Engineer: The target is a bacterial YlxR domain-containing protein: MKGKKKSPLRKCVITNDMKPKKELIRIVRTPEGEVLLDHTSKKSGRGAYISSDQSVIEEAKKKNTLARHLKVDIPEQLYEELLLEANKGNKS
The starting antibody Fv is: VH: QVQLVQSGAEVKKPGSSVKVSCKASGGNFRDYEHHWVRQAPGQGLEWMGEISLLMGSTDYNQRFKGRVTITADESTSTAYMELSSLRSEDTAVYYCARLRLAPDGEVTVIWGQGTLVTVSS VL: DIVMTQTPLSLSVTPGQPASISCRSSQSLGKSQAKYGIHWYLQKPGQSPQLLIYELSNRASGVPDRFSGSGSGTDFTLKISRVEAEDVGVYYCMQRGKPPDTFGQGTKLEIK

Predicted complex (target, then binder):
Amino acid sequence: MKGKKKSPLRKCVITNDMKPKKELIRIVRTPEGEVLLDHTSKKSGRGAYISSDQSVIEEAKKKNTLARHLKVDIPEQLYEELLLEANKGNKS
Amino acid sequence: QVQLVQSGAEVKKPGSSVKVSCKASGGNFRDYEHHWVRQAPGQGLEWMGEISLLMGSTDYNQRFKGRVTITADESTSTAYMELSSLRSEDTAVYYCARLRLAPDGEVTVIWGQGTLVTVSS
Amino acid sequence: DIVMTQTPLSLSVTPGQPASISCRSSQSLGKSQAKYGIHWYLQKPGQSPQLLIYELSNRASGVPDRFSGSGSGTDFTLKISRVEAEDVGVYYCMQRGKPPDTFGQGTKLEIK
Repeated sequence: MKGKKKSPLRKCVITNDMKPKKELIRIVRTPEGEVLLDHTSKKSGRGAYISSDQSVIEEAKKKNTLARHLKVDIPEQLYEELLLEANKGNKS
Repeated sequence: QVQLVQSGAEVKKPGSSVKVSCKASGGNFRDYEHHWVRQAPGQGLEWMGEISLLMGSTDYNQRFKGRVTITADESTSTAYMELSSLRSEDTAVYYCARLRLAPDGEVTVIWGQGTLVTVSS
Repeated sequence: DIVMTQTPLSLSVTPGQPASISCRSSQSLGKSQAKYGIHWYLQKPGQSPQLLIYELSNRASGVPDRFSGSGSGTDFTLKISRVEAEDVGVYYCMQRGKPPDTFGQGTKLEIK
């Protein structure tokens, strides 16, 4: 890494908008196959970002978009964790 | 039909390293997963690993036991694969491939022309 | 690692006749793993591979409709309804549903 300062934009896989990382929640499918929220943005595996927004998370659940991006079934518990995380920001 | 351009063929001694580059003319570098796949002479395809800047993810095939390192330079639209501690069985054509999943669900994959790496004493 | 086993490893087909290639995974793939993780590639002689079928059954751009893919669980199939001379090459199935990504060993298709 060469100390370059760039806007840390990532794509929300639901809305397709580029957003600052702080407005997004990272989900990762680890090499072991677990699907987790990644609060560090450092976990290894296949990642996807979703807006920290209740309506976006509800759409993701309805359309099953995360399963497509992560290539794994998404446990119901994960959506509950995502909604809780979005509520900490109180942005809906 | 657009192809990725890879660095030229290399002849290496056992124990050394090789770093292969893969550059695209144009396109949005961040939209792609950047994969590396090799093919030994007369053999099938073997996946080595991938990196995605957009999704913040990396994944390596553990069969290489940490000998492979995949990096990317967005400013030059170039991905790199470095394979260390080379052995004769690492003689192969090394391909880069870029995969994009579009919002409408279409998948596109662009492959480089391949880079022959020969490992011999 | 999931081993993908292709059969046959080689086939010789008269132009205009159908061809079918089987790919079997060493472990059953879940619905999302199979639906989003199964792809087929064609490597024509002297060329790099090219995407043929993505996500189990979708044809890549420019791929004729005589190619189709299907399957579930452990069993996946590529069919060519009418083989043409341009179809010569080696066909690979590939799974991306359970790390690491793995390819089948390839099926060489020749024209009789």

Analyst: Every structure here is predicted, and every binding outcome is computed from those structures rather than measured.

Engineer: Numbering each chain sequentially, light-chain Ser32 touches target Val72 and Asp73 and hydrogen-bonds to the latter. Ser32Ile: good idea or bad idea for binding?

Analyst: Bad idea; predicted binding drops. Isoleucine rests against target Ala67 instead, which probably cannot repay the lost hydrogen bond.

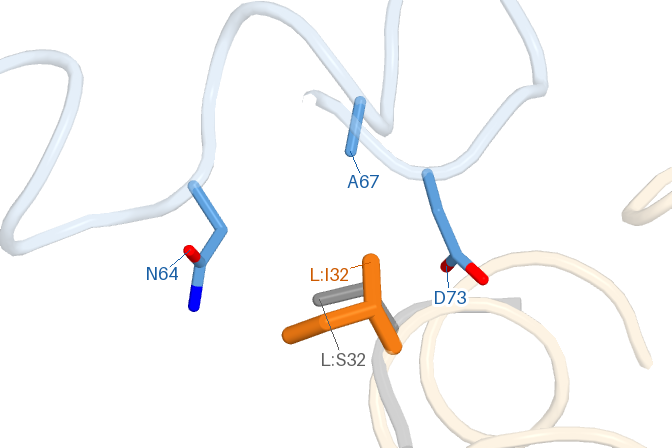
Light-chain Ser32Ile near target Asn64, Ala67 and Asp73, with the old side chain overlaid in gray, the new one in orange and target residues in blue. Only one of the repeated predictions is pictured each time, with dashes for its possible hydrogen bonds; the text goes by what most predictions agree on, which may be fewer bonds.

Engineer: Heavy-chain Met55, in CDR-H2, lies against target Val13 and Ala48. Would Met55Asp be a gain or a loss?

Analyst: A predicted gain, and it carries forward. Aspartate forms a salt bridge with target Arg26 and sits against Gly47, hydrogen-bonding to its backbone. This site apparently rewards a carboxylate's polar pairings over hydrophobic contact.

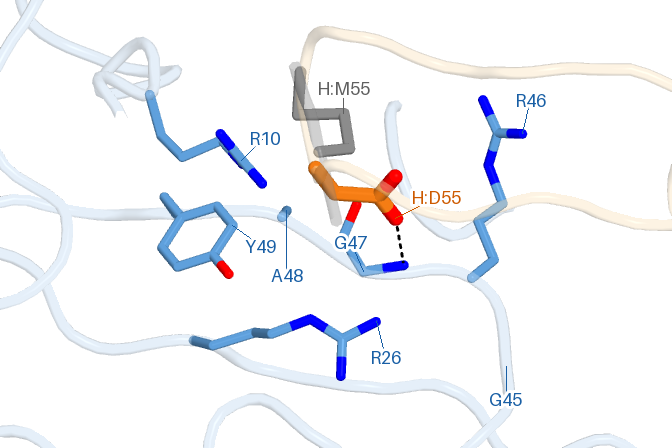
Heavy-chain Met55Asp among target residues including Arg26, Gly47 and Ala48.

Engineer: Light-chain Tyr36 contacts target Ala67, Arg68 and Lys71. Light-chain Arg96 touches that lysine despite their shared charge and also lies near target Arg46. Which direction does affinity move with Tyr36Ser/Arg96Lys?

Analyst: Downward, in the prediction. Serine touches only target Arg68, while the new lysine stays near target Lys71 without packing against it. Less contact with lingering repulsion may explain this, but neither replacement is isolated.

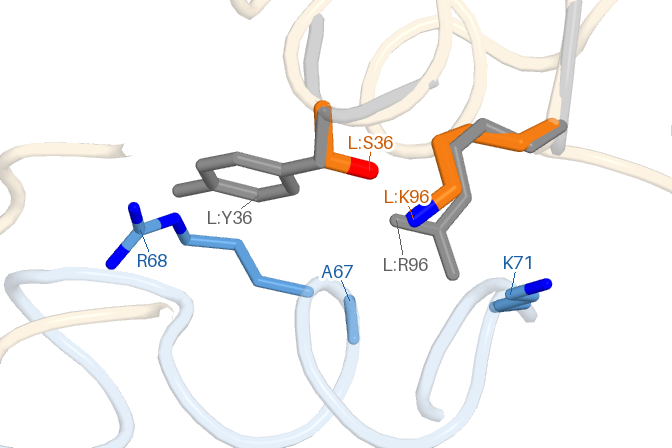
Light-chain Tyr36Ser/Arg96Lys, with the old binder overlaid, beside target Ala67, Arg68 and Lys71.

Engineer: Heavy-chain Glu106, in CDR-H3, has no consistent target contact. Is the Glu106Arg mutant worth pursuing?

Analyst: Not for binding; predicted affinity is about unchanged, so glutamate stays. Arginine only grazes target Arg68, and heavy-chain Asp55 gains a backbone hydrogen bond to target Arg10. Position 106 seems too peripheral for its charge to matter much.

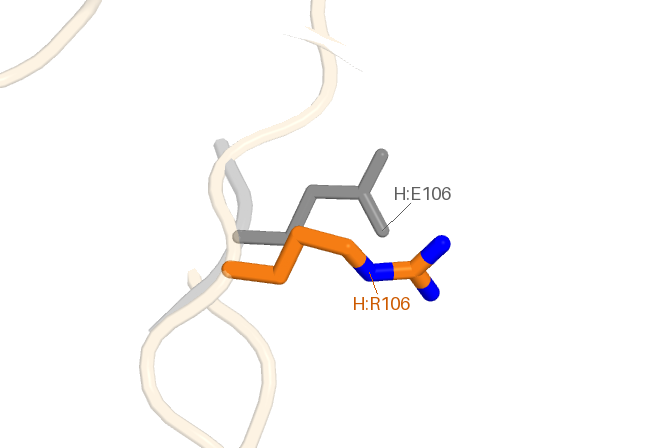
Heavy-chain Glu106Arg, with no target residue close enough to draw.

Engineer: Heavy-chain Leu54 touches target Lys11, and its neighbor Asp55 holds target Arg26 and Gly47. Does Leu54Ile/Asp55Leu make the association less stable?

Analyst: Yes, the modelled association is less stable. Isoleucine merely brushes target Lys11, Val13 and His69, while the new leucine lies against target Arg46, Gly47 and Ala48. Light-chain Arg96 and Pro99 also lose packing. The missing salt bridge and hydrogen bond are plausible causes, though either replacement may contribute.

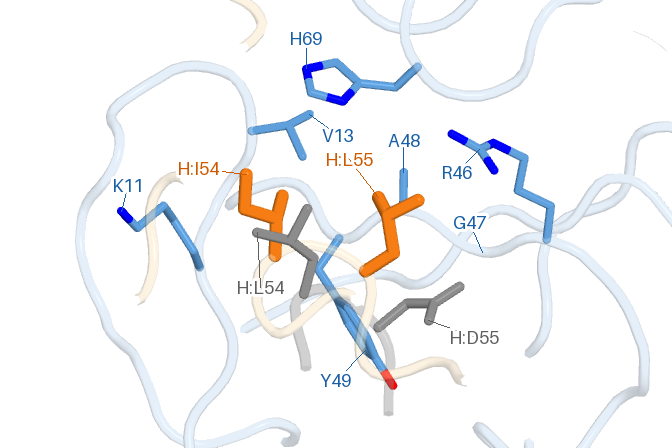
Heavy-chain Leu54Ile/Asp55Leu near target Lys11, Val13, Arg46, Gly47, Ala48 and His69.

Engineer: Heavy-chain Asp31, in CDR-H1, forms a salt bridge with target Lys11. Is Asp31Asn a good idea or a bad one?

Analyst: A bad one; computed affinity falls. Asparagine hardly contacts the lysine. Since it is similar in size but neutral, the charge is probably what counts.

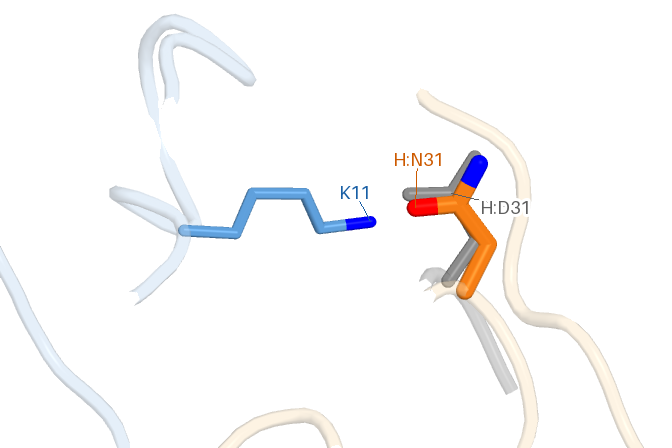
Heavy-chain Asp31Asn beside target Lys11.

Engineer: Heavy-chain Leu101 rests on target Arg68 and His69, and light-chain Tyr36 on target Ala67, Arg68 and Lys71. Would Leu101Val/Tyr36Pro be a gain or a loss?

Analyst: A large predicted loss. Valine reaches only target Arg68 and proline makes no lasting contact, although heavy-chain Leu54 picks up target Val13 and His69. Together they probably loosen the hold on this target helix, and proline may also distort CDR-L1.

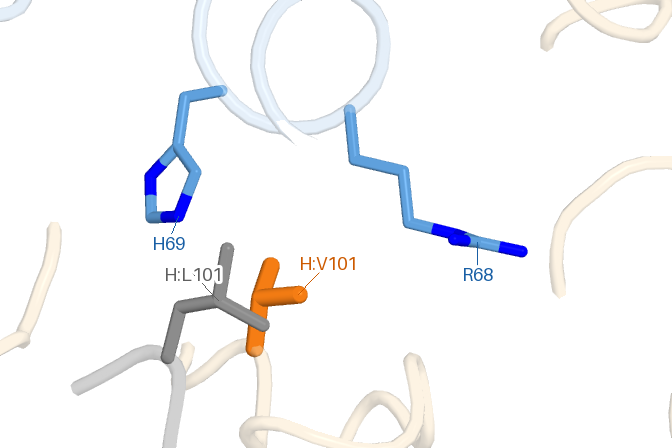
Heavy-chain Leu101Val beside target Arg68 and His69.

Engineer: Heavy-chain Gly56, in CDR-H2, has no stable partner on the target. Which way does affinity move with Gly56Asp?

Analyst: Upward, as modelled, making this the best design so far. Aspartate forms a salt bridge with target Arg10, the likely source of the gain. Heavy-chain Arg30 trades a hydrogen bond to the target Leu9 backbone for packing against that arginine, and heavy-chain Leu54 gains contact with target Val13.

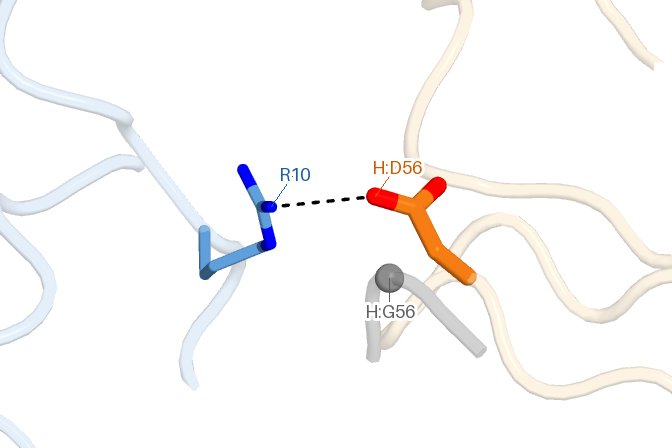
Heavy-chain Gly56Asp beside target Arg10.

Engineer: Target Arg68 hydrogen-bonds to the backbone of heavy-chain Ala102 and forms a salt bridge with light-chain Glu55. Is Ala102Asp/Glu55Lys worth pursuing?

Analyst: No, it is expected to bind worse. Aspartate keeps the backbone bond, but lysine puts a positive charge beside target Arg68, which also loses its bond to the heavy-chain Gly105 backbone. The charge reversal is the likelier cause, though the pairing leaves that unproven.

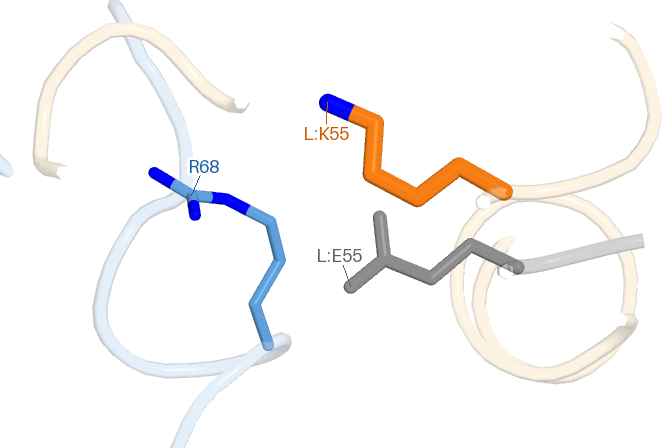
Light-chain Glu55Lys beside target Arg68.

Engineer: Light-chain Tyr36 now touches target Ala67 and Arg68, while light-chain Gly97, in CDR-L3, skims target Arg29 and Lys71. Does Tyr36Arg/Gly97Asp make the association less stable?

Analyst: No, it is predicted to become more stable, and both replacements carry forward. Arginine lies against target Lys71, and aspartate has no persistent contact. Light-chain Gln33 engages target Asn64 and Asp73, and heavy-chain Leu54 reaches target His69, while light-chain Ser32 and heavy-chain Asp55 give up some packing. The new residues' own contacts don't explain the gain; a resettling of CDR-L1 might.

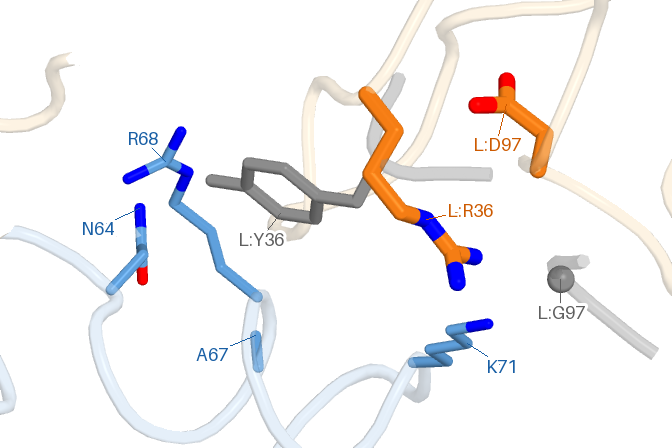
Light-chain Tyr36Arg/Gly97Asp near target Asn64, Ala67, Arg68 and Lys71.

Engineer: Heavy-chain Leu101, in CDR-H3, still covers target Arg68 and His69. Leu101Asn: good idea or bad?

Analyst: Bad; predicted binding weakens. Asparagine retains only target His69, and a new salt bridge from light-chain Asp101 to target Lys71 does not compensate. A nonpolar side chain spanning both helix residues seems to fit better.

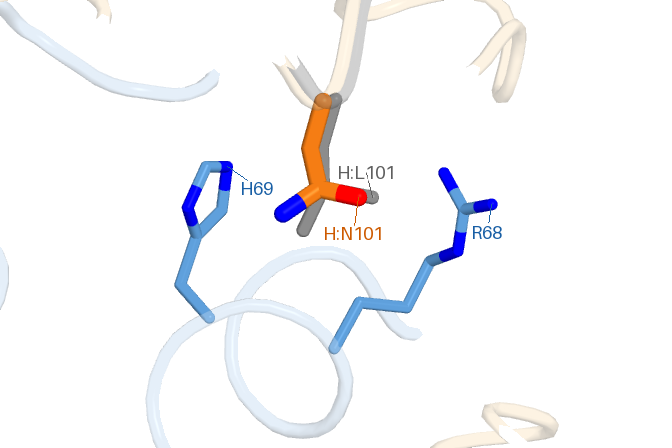
Heavy-chain Leu101Asn beside target Arg68 and His69.

Engineer: Heavy-chain Arg30, in CDR-H1, leans against target Met18 and the like-charged Arg10. Would Arg30Tyr be a gain or a loss?

Analyst: A computed loss. Tyrosine keeps only target Met18, though new contacts appear elsewhere, including heavy-chain Leu54 with target Lys11. Arginines can stack despite their charges, so the lost packing may be worth more than the relief from repulsion.

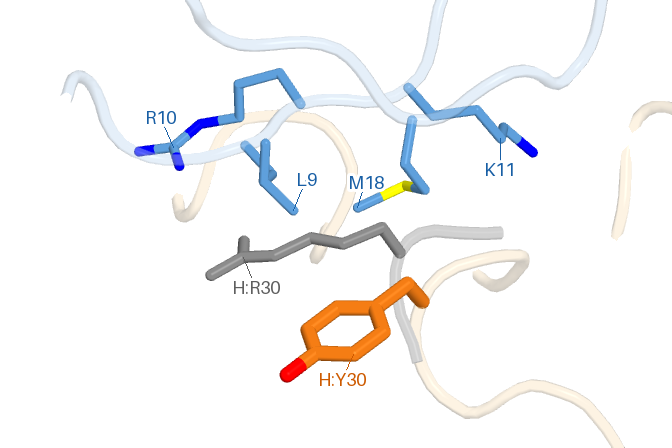
Heavy-chain Arg30Tyr near target Leu9, Arg10, Lys11 and Met18.

Engineer: With heavy-chain Arg30 on target Arg10 and Met18, and the heavy-chain Gly105 backbone hydrogen-bonded to target Arg68, where does Arg30Asn/Gly105Lys move affinity?

Analyst: Sharply downward, by prediction. Lysine preserves the backbone bond, but asparagine has no regular contact. Heavy-chain Leu54 swaps target Val13 and His69 for Lys11, and light-chain Gln33 leaves target Asn64. These losses apparently outweigh new contacts with target Ala67 and Arg68, though each replacement's share is unclear.

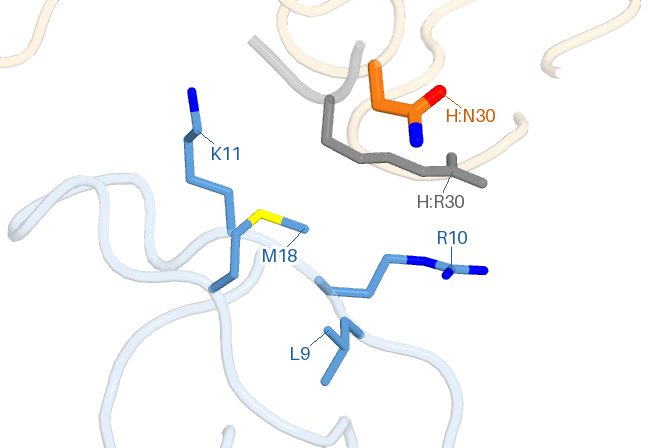
Heavy-chain Arg30Asn near target Leu9, Arg10, Lys11 and Met18.

Engineer: Is heavy-chain Arg30Gly, at that same contact with target Arg10 and Met18, worth pursuing?

Analyst: No, its modelled binding is worse. Glycine holds neither residue, and heavy-chain Leu54 again loses target Val13 and His69. The long arginine may both supply contact and steady the neighboring loop.

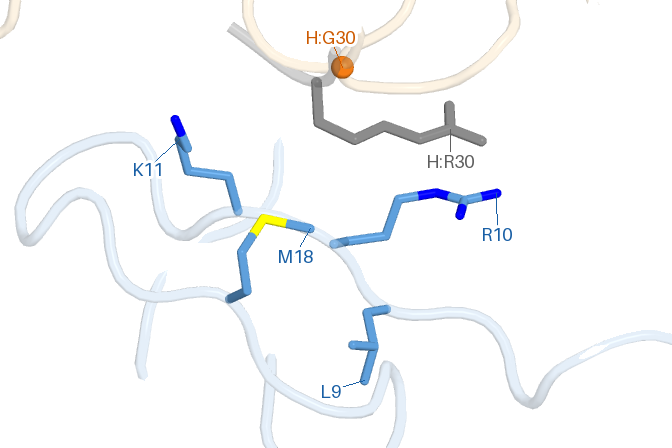
Heavy-chain Arg30Gly near target Leu9, Arg10, Lys11 and Met18.

Engineer: Heavy-chain Asp55 pairs with target Arg26 and the Gly47 backbone. Does Asp55Ala make the association less stable?

Analyst: Yes, predicted stability falls. Alanine touches target Arg46 and makes a backbone-to-backbone hydrogen bond with Gly47, but the binder shifts, and heavy-chain Arg30 and Leu54 lose packing. This single replacement suggests the carboxylate helps anchor the pose.

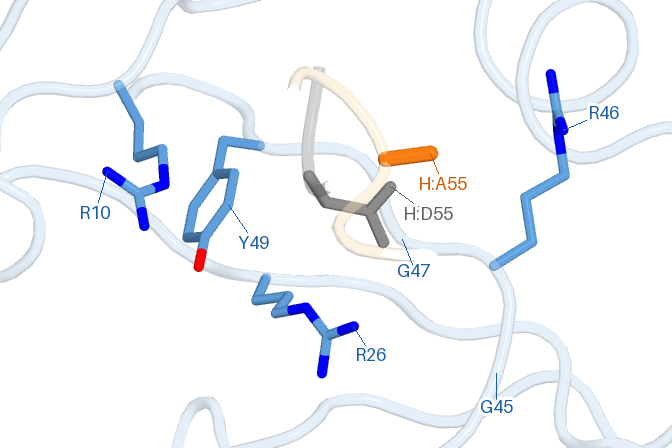
Heavy-chain Asp55Ala among target residues including Arg26, Arg46 and Gly47.

Engineer: Which design is best overall?

Analyst: The one with heavy-chain Met55Asp/Gly56Asp and light-chain Tyr36Arg/Gly97Asp. It is predicted to bind far better than the start, with a confidently modelled interface. Its sequence is: VH: QVQLVQSGAEVKKPGSSVKVSCKASGGNFRDYEHHWVRQAPGQGLEWMGEISLLDDSTDYNQRFKGRVTITADESTSTAYMELSSLRSEDTAVYYCARLRLAPDGEVTVIWGQGTLVTVSS VL: DIVMTQTPLSLSVTPGQPASISCRSSQSLGKSQAKRGIHWYLQKPGQSPQLLIYELSNRASGVPDRFSGSGSGTDFTLKISRVEAEDVGVYYCMQRDKPPDTFGQGTKLEIK

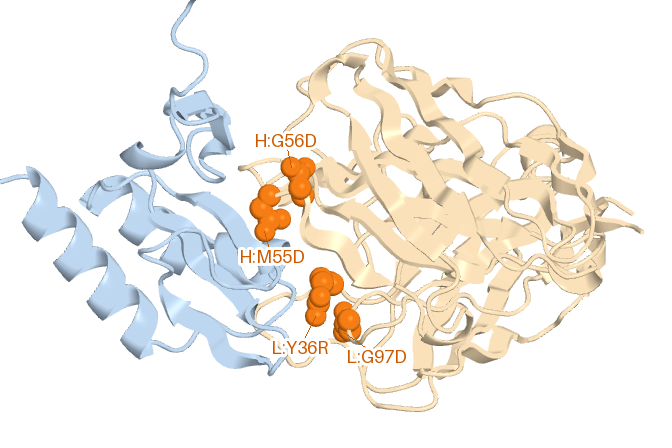
The final complex, with the target pale blue, the binder pale orange and side chains that differ from the start as orange spheres.

Engineer: What does this target want from a binder?

Analyst: The predictions favor acidic side chains facing its basic ones. Heavy-chain Asp31 pairs with target Lys11, heavy-chain Glu33 and Glu50 with target Arg46, heavy-chain Asp55 with target Arg26, and light-chain Glu55 with target Arg68. Heavy-chain Asp56 is favored too, although its bridge to target Arg10 is not evident in the final model.

They also favor packing, from heavy-chain Leu54 on target Val13 and His69, and heavy-chain Leu101 on target Arg68 and His69. Even arginine can serve beside a positive charge, as at heavy-chain 30 and, in combination with light-chain Asp97, at light-chain 36.

The predictions argue against neutralizing or reversing the paired acids, shortening heavy-chain Leu101, or removing heavy-chain Arg30 merely because it faces a like charge. Serine and proline at light-chain 36 also look unfavorable, though each appears only alongside another replacement.